# Mutations in a minibinder against endolysin

Target, endolysin: MHTVSPRTFSPACIGLVKLFEGFRANVYECPAGIPTIGYGSTRGSDGQPLTLAAPSVTEDEAVALLARDLGGAARSVLRLISVPLTDGQFDALADFVYNLGGGALQRSTLRAKVNRGEHDGIPAEFMKWVRGGGRVLPGLVKRRAAEVRMYCALQPSSRYSVGLQSPFH

Starting minibinder: MTKEERLDKLRDKLVLLIAKKNAKAFKESNGDDEEESLKELLKVFKEDGPGKEMLEVMALYMNGSTDYEKYKKLLKEFEEVENE

Structure prediction before any mutation:
Amino acid sequence: MHTVSPRTFSPACIGLVKLFEGFRANVYECPAGIPTIGYGSTRGSDGQPLTLAAPSVTEDEAVALLARDLGGAARSVLRLISVPLTDGQFDALADFVYNLGGGALQRSTLRAKVNRGEHDGIPAEFMKWVRGGGRVLPGLVKRRAAEVRMYCALQPSSRYSVGLQSPFH
Amino acid sequence: MTKEERLDKLRDKLVLLIAKKNAKAFKESNGDDEEESLKELLKVFKEDGPGKEMLEVMALYMNGSTDYEKYKKLLKEFEEVENE
């Protein structure tokens, strides 16, 4: 019997993450004090947590770390969502998990409504997740809106490459 | 009034409708004070105002609210001014 590879994110999801994470060649501490590099990766190519002594990365190396980490987010989406998803819906949820963690999706009303097919309220559920450190953050508002755009768009998977257009101007 | 000043005025009106819906949602979900949430949201949008594409996405968010028709009208006006 041939095995089938698990579903994962599309190339458009890489573009969405890159748009909001920004590239850093050198390790730095994120606001939470966690050593971070590239497009928001906290683990090196060996899978170990970064230290402040970690060597710099090229953009190509950062994209490889991003793809690995986003693969983890995609596996969380597969575990937590029990209904069919379009590529855009899958990618939006994968970016949500990449940004906020699988635990956020797991406990969210967003997850519950997606699993019940209650599509009318999904934009509002994304937009609830805009706070960091107890304050509304403009960057999170923008990122949730980009996820809503992706979630709600018609998605023939090959026509929606984010590399062609930014979702924000 | 300049084109940019006209756009800023329309953006402020659109943002007010978005912020009102969010403030109500925060009260209903978390028990937050609606007036304080509204002030916070308006401050955030003033510091980093949404562009055209974000305002268009927010129409999806505004769908089903009592302000949806007003939002759509203002958005159409914003698009018309921007295309001048």
């Amino acid at each position: 019997m041939h095995t089938v590879s698990p579903r994962t994110f599309s190339p458009a999801c890489i573009g969405l993450v890159k748009l909001f994470e920004g590239f850093r060649a050198n390790v730095y501490e994120c606001p939470a004090g966690i050593p971070t590099i590239g497009y928001g990766s906290t683990r090196g190519s060996d899978g170990q947590p970064l230290t402040l002594a970690a060597p710099s990365v090229t953009e190509d190396e950062a994209v490889a770390l991003l793809a690995r980490d986003l693969g983890g987010a995609a596996r969380s989406v597969l575990r937590l969502i029990s209904v069919p998803l379009t590529d855009g819906q899958f990618d939006a949820l994968a970016d949500f998990v990449y940004n906020l963690g699988g635990g956020a999706l797991q406990r969210s009303t967003l997850r519950a409504k997606v699993n019940r097919g209650e599509h009318d309220g999904i934009p509002a559920e994304f937009m609830k997740w805009v706070r960091g450190g107890g304050r509304v953050l403009p960057g999170l508002v923008k990122r949730r809106a980009a996820e809503v755009r992706m979630y709600c768009a018609l998605q023939p998977s090959s026509r929606y490459s984010v590399g062609l257009q930014s979702p924000f101007h | 009034m300049t084109k940019e000043e006209r756009l800023d005025k329309l953006r402020d009106k659109l943002v007010l409708l978005i912020a009102k819906k969010n403030a109500k949602a925060f009260k209903e979900s978390n028990g937050d004070d609606e007036e304080e949430s509204l002030k916070e949201l308006l401050k955030v949008f003033k510091e980093d105002g949404p562009g055209k594409e974000m305002l268009e996405v927010m129409a999806l968010y505004m769908n089903g609210s009592t302000d949806y028709e007003k939002y759509k009208k203002l958005l159409k006006e914003f698009e018309e001014v921007e295309n001048e």

Every structure and every effect on binding described here comes from computation, not from experiment.

## Glu40Phe

Glu40, on the binder's second helix, forms a salt bridge with target Arg131 and lies against target Val136, hydrogen bonding to its backbone. Phenylalanine here is predicted to destabilize the complex severely. The candidate cannot be placed reliably on the target, so its contacts are unknown, but a phenyl ring could make neither polar interaction. The starting design remains the template, the best design so far and the basis for the next candidate.

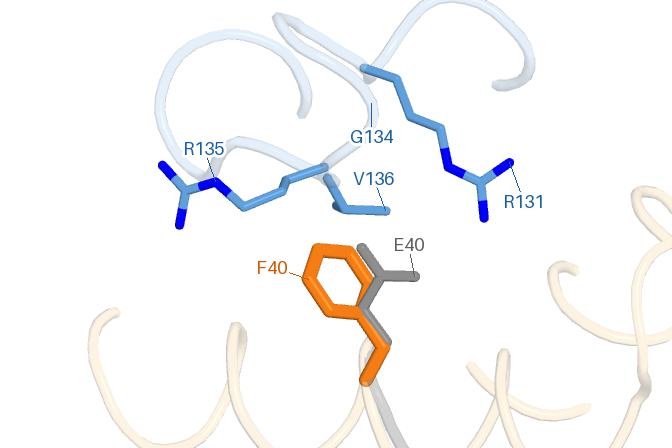
Glu40Phe overlaid on the template's pose, with the old side chain gray, the new one orange, and target residues including Arg131 and Val136 blue. Each close-up shows one of several predicted models, with close polar atoms joined by dashes; the text goes by what most predictions agree on, which may be fewer bonds.

## Glu53Trp

On the third helix, binder Glu53 pairs with target Arg149. Predicted affinity increases greatly with tryptophan, and this candidate becomes the template. The indole rests against target Ala145, Ala146, Arg149 and Pro167, and this broader contact probably outweighs the lost salt bridge.

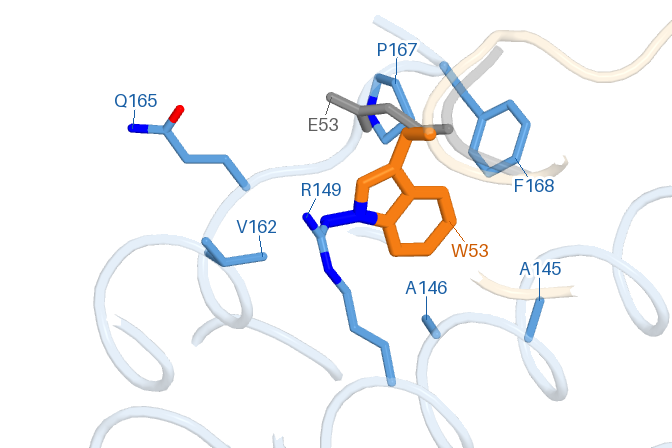
Glu53Trp among target residues including Ala145, Ala146, Arg149 and Pro167.

## Asp48Ile

Asp48, in the binder's second helix, touches target Pro138 and forms a salt bridge with Lys142. With isoleucine the modelled interaction gets stronger, and the mutation is carried forward. Ile48 contacts both of those target residues and adds Val141, while binder Glu47 now reaches Pro138. Proline, valine and the aliphatic stem of lysine apparently form a patch that prefers a hydrophobic partner.

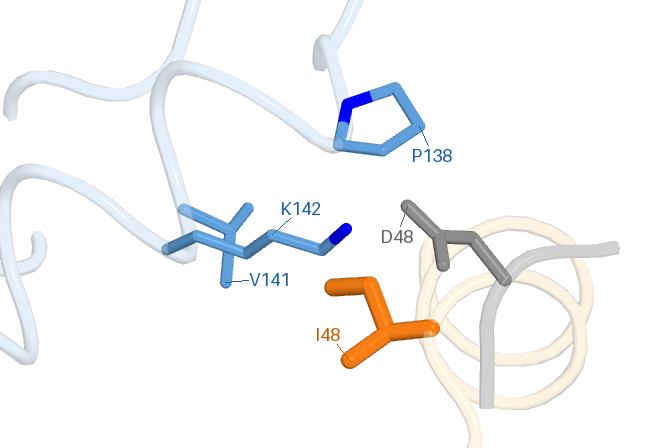
Asp48Ile beside target Pro138, Val141 and Lys142.

## Asp32His + Val57Met

The binder's loop residue Asp32 pairs with target Arg131, and its third-helix Val57 sits against target Ala145, Val148 and Arg149. This candidate is expected to be a much weaker binder than the template. His32 touches the arginine without a salt bridge, and Met57 trades target Val148 for Phe168, which binder Trp53 no longer reaches. Lost charge pairing, poorer fit or both could be responsible.

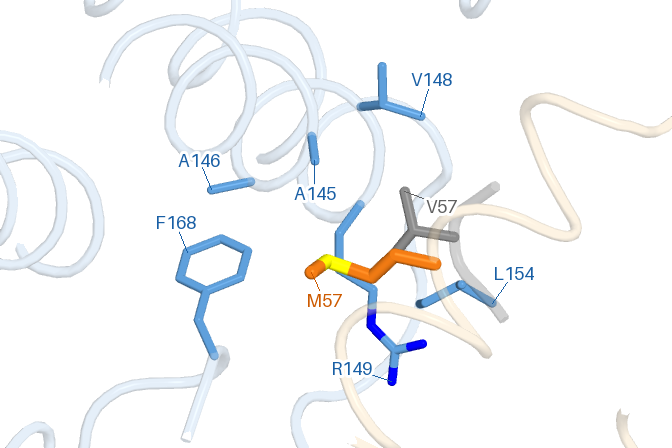
Val57Met with target residues including Ala145, Val148, Arg149 and Phe168.

## Asp32Glu

This mutation lengthens the binder's loop partner for target Arg131 by one methylene. Predicted binding is essentially unchanged, and the template keeps aspartate. Glu32 makes the same salt bridge, suggesting that the loop accommodates either length of acid.

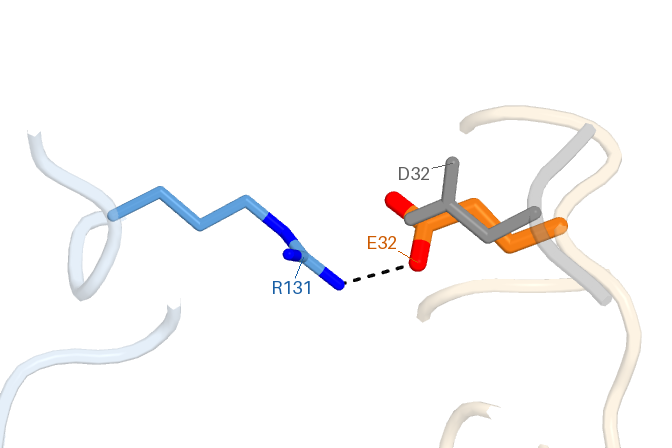
Asp32Glu next to target Arg131.

## Glu47Leu + Val57Asp

Glu47, on the binder's second helix, leans on target Pro138, while Val57 covers target Ala145, Val148 and Arg149. Together the mutations sharply reduce predicted binding and are dropped. The binder shifts, Leu47 only grazes the proline, and Asp57 forms a salt bridge with Arg149 but leaves the alanine and valine. Binder Trp53 also loses target Arg149 and Phe168. A carboxylate on a nonpolar patch is a plausible cause, though this pair alone cannot establish it.

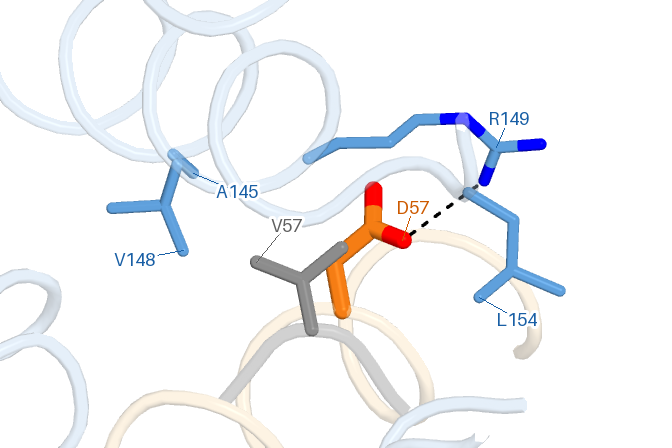
Val57Asp with target Ala145, Val148, Arg149 and Leu154.

## Glu47Phe

Here an aromatic ring replaces binder Glu47 beside target Pro138. Predicted affinity stays about level, so the template stands. Phe47 meets the same proline and finds no further partner, which may be why the extra hydrophobic surface brings nothing. Elsewhere, binder Trp53 loses touch with target Phe168.

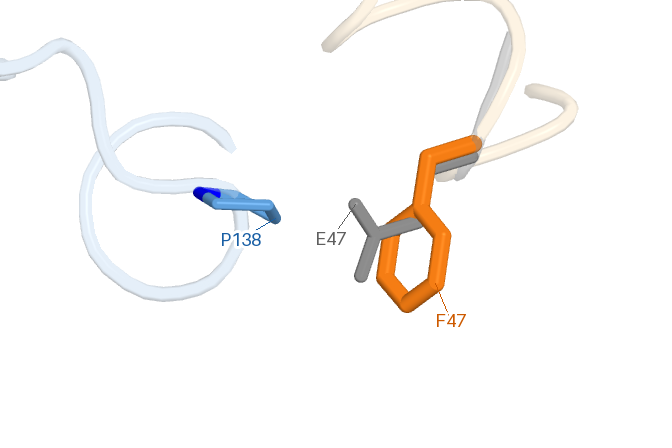
Glu47Phe beside target Pro138.

## Leu41Lys

Leu41, in the binder's second helix, makes a hydrophobic contact with target Val136. The modelled interaction gets far weaker with lysine, and leucine stays. No dependable bound arrangement emerges, so I can only infer that a charge is poorly tolerated against this valine.

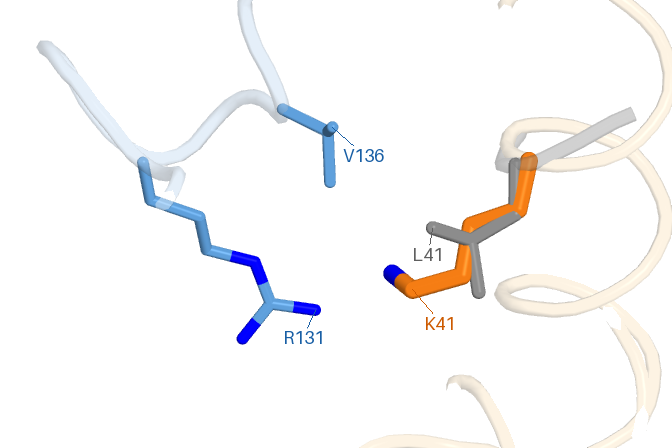
Leu41Lys overlaid on the template's pose, near target Arg131 and Val136.

## Tyr61Trp

From the third helix, binder Tyr61 lies across target Pro123, Ala124 and Met127. Tryptophan leaves predicted binding much the same and is not adopted. Trp61 covers the same residues, so either aromatic seems to serve. Around it, binder Met54 gains target Val141, while binder Glu47 and Met58 lose target Pro138 and Met127, respectively.

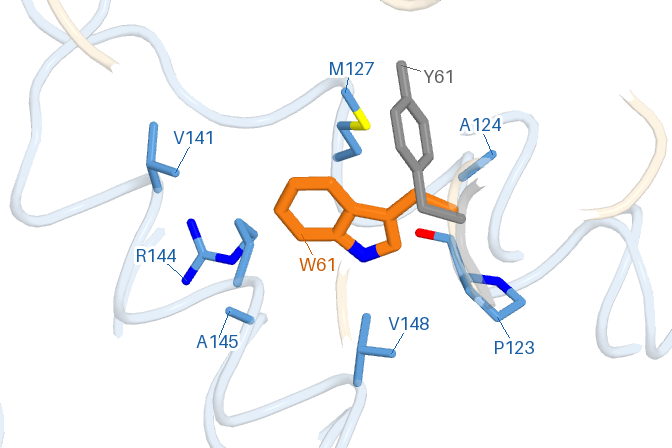
Tyr61Trp with target residues including Pro123, Ala124 and Met127.

## Ser29Asp + Glu47Ile

Ser29, on the binder's first helix, has no consistent target contact, and Glu47 touches target Pro138. The candidate is expected to bind about as well as the template, which is retained. Asp29 forms a new salt bridge with target Lys128, and Ile47 keeps the proline contact. The ion pair may barely repay the cost of shedding water, although opposing effects of the two mutations cannot be excluded.

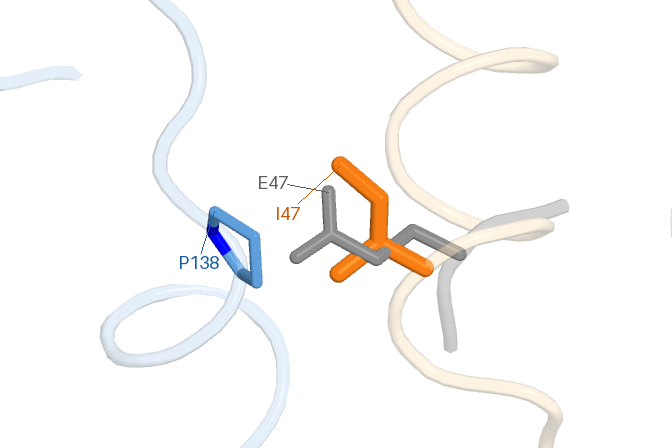
Glu47Ile beside target Pro138.

## Glu47Leu

Leucine now replaces binder Glu47, the neighbor of target Pro138, with no accompanying mutation. There is no appreciable change in predicted affinity, and glutamate stays. Leu47 just brushes the proline, so that contact seems to matter little. The result also points to Val57Asp as the main source of the loss when the two were combined.

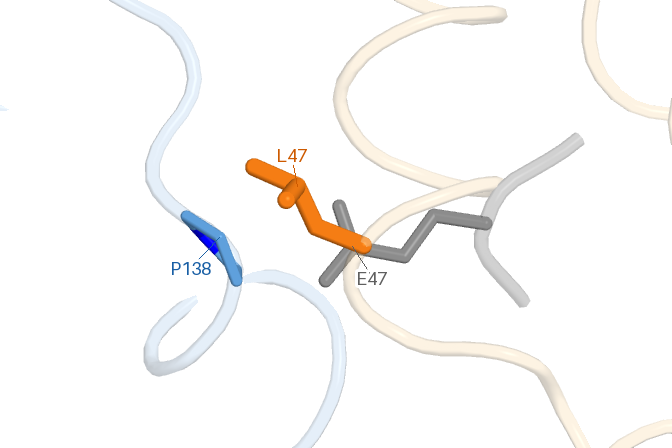
Glu47Leu beside target Pro138.

## Phe26Trp + Leu60Lys

Binder Phe26, on the first helix, nestles against the target's loop residues Val130, Arg131 and Val136. Leu60, on the third, contacts target Pro123, Val148, Cys152 and Leu154. Predicted affinity decreases steeply, and neither mutation is kept. Trp26 preserves the loop contacts and adds a hydrogen bond to the backbone of target Lys128, whereas Lys60 loses Val148 and Cys152. That makes lysine the likelier culprit, but neither mutation is tested alone.

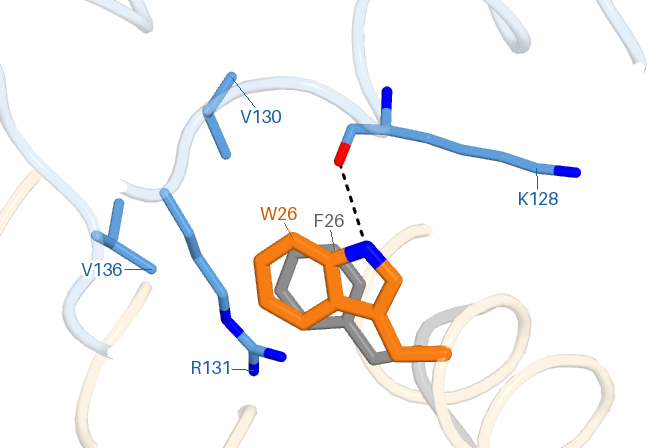
Phe26Trp with target Lys128, Val130, Arg131 and Val136.

## Leu60Pro

This candidate changes only binder Leu60, within its nest of target Pro123, Val148, Cys152 and Leu154. Proline is predicted to destabilize the complex greatly and is discarded. Pro60 reaches only Pro123, and binder Val57 loses target Ala145. The likely cost is lost hydrophobic contact, perhaps compounded by helix distortion, since proline lacks a backbone amide hydrogen.

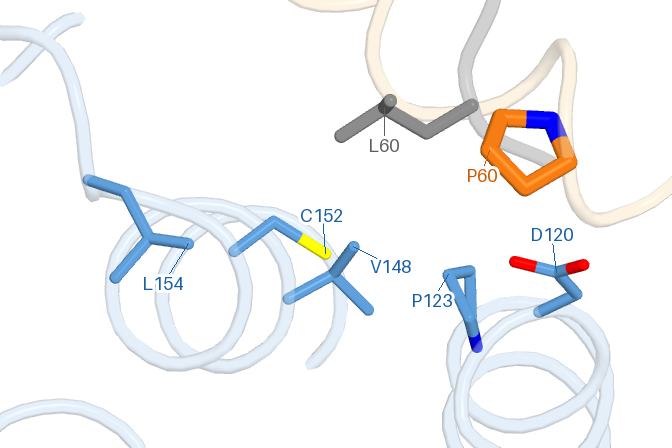
Leu60Pro with target residues including Pro123, Val148, Cys152 and Leu154.

## Val44Ile

Val44, on the binder's second helix, touches target Val136 and Pro138. The modelled interaction is about as strong with isoleucine, so the template is unaltered. Ile44 has the same partners, and its extra carbon appears to fit without contributing.

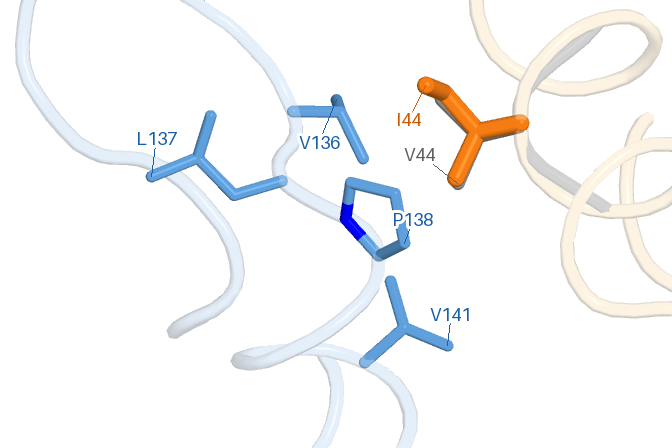
Val44Ile with target Val136, Leu137, Pro138 and Val141.

## Phe26His + Ile48Thr

Binder Phe26 contacts target Val130, Arg131 and Val136, and binder Ile48 contacts target Pro138, Val141 and Lys142. With both made more polar, predicted binding is greatly reduced, and the template stands. His26 hydrogen bonds to Arg131 but leaves both valines, while Thr48 retains only Lys142. Binder Glu47, Trp53 and Tyr61 also lose contacts. Nonpolar coverage shrinks at both mutated sites, so either or both may account for the drop.

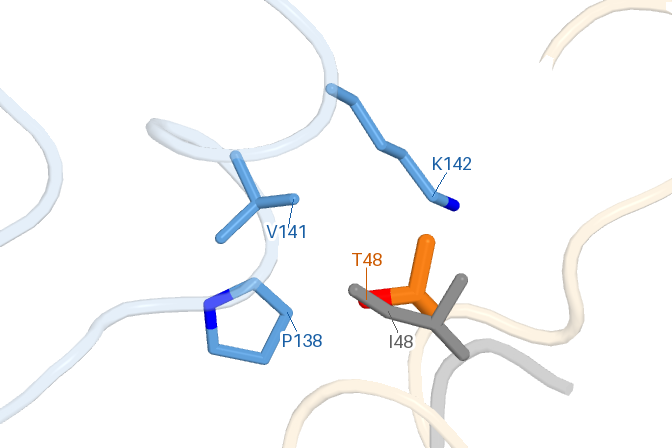
Ile48Thr with target Pro138, Val141 and Lys142.

## Ser29Glu + Ile48Asp

Acids replace binder Ser29, which has no regular partner, and Ile48, which covers target Pro138, Val141 and Lys142. A far weaker binder is expected, and the candidate is set aside. Glu29 and Asp48 form salt bridges with target Lys128 and Lys142, respectively, but Asp48 gives up the proline and valine, and binder Glu47 and Trp53 lose contacts too. Given the earlier Asp48Ile result, removing isoleucine probably explains at least part of the loss.

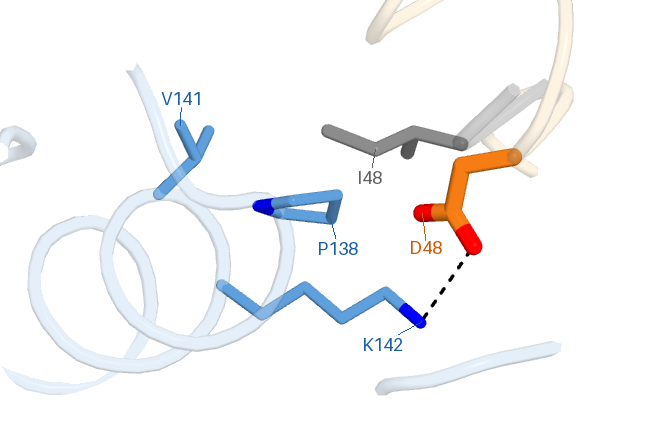
Ile48Asp with target Pro138, Val141 and Lys142.

## Asn22Met + Trp53Glu

Asn22, on the binder's first helix, makes glancing contact with target Met127, while Trp53 in this template lies against target Ala146, Arg149, Pro167 and Phe168. The pair is predicted to stabilize the complex, and this candidate becomes the template. Met22 only skims target Met127 and Val130, Glu53 has no persistent partner, and binder Met54 gains target Lys142. These contacts do not explain the improvement, particularly as tryptophan was strongly favored over glutamate earlier. Its value may depend on the surrounding sequence, and neither mutation can be credited alone.

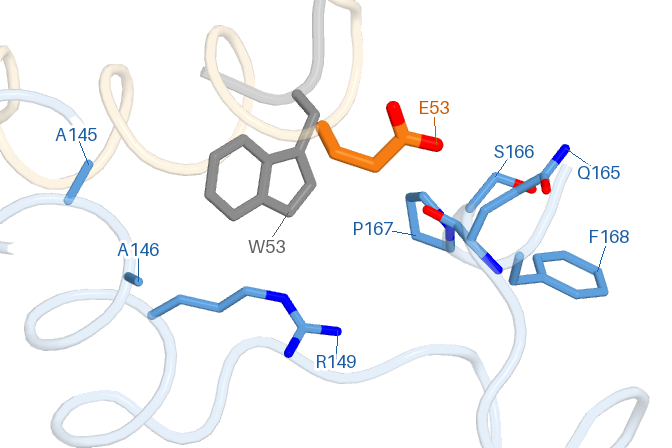
Trp53Glu with target residues including Ala146, Arg149, Pro167 and Phe168.

## Asn22Met + Asp48Ile: the final design and the target's preferences

The best design overall differs from the start by Asn22Met + Asp48Ile, with position 53 back at glutamate. Its predicted affinity is far higher than the start's, and its interface is modelled with confidence.

Final sequence: MTKEERLDKLRDKLVLLIAKKMAKAFKESNGDDEEESLKELLKVFKEIGPGKEMLEVMALYMNGSTDYEKYKKLLKEFEEVENE

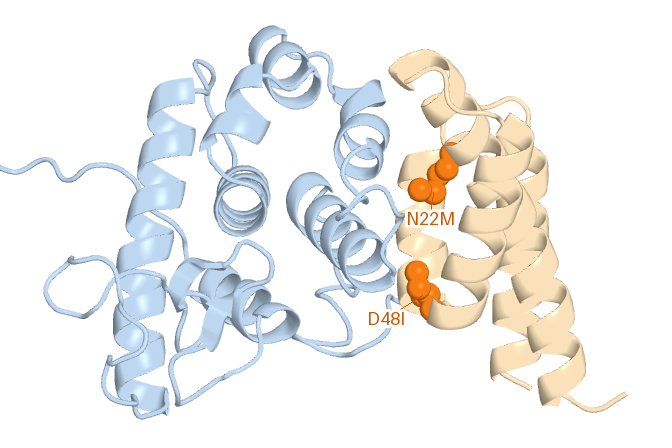
The whole final complex, with the target pale blue, the binder pale orange, and the side chains of Asn22Met and Asp48Ile as orange spheres.

The predictions favor a largely hydrophobic binding face. Against the target loop carrying Val130, Arg131 and Val136, the binder presents Phe26, Leu41 and Val44 together with two acids: aspartate or glutamate at 32 to pair with Arg131, and Glu40 to hydrogen bond to the Val136 backbone. Position 44 accepts isoleucine as well.

On the target's helical surface, Pro138, Val141 and Lys142 favor an aliphatic side chain such as isoleucine at binder position 48, supported by binder Phe45 and Met54. Binder Val57 and Leu60 supply nonpolar cover for target Ala145, Val148 and Cys152. Tyrosine or tryptophan at 61 suits target Pro123, Ala124 and Met127, with binder Met58 alongside. Binder position 47 is tolerant, the preference at 53 appears to depend on context, and Met22 is supported only as part of a pair.

The predictions argue against phenylalanine at 40, lysine at 41 and proline at 60. Less directly, since most of the evidence comes from paired mutations, they disfavor polar or charged side chains at 26, 48, 57 and 60. No candidate that gains a salt bridge while giving up hydrophobic contact is predicted to bind better.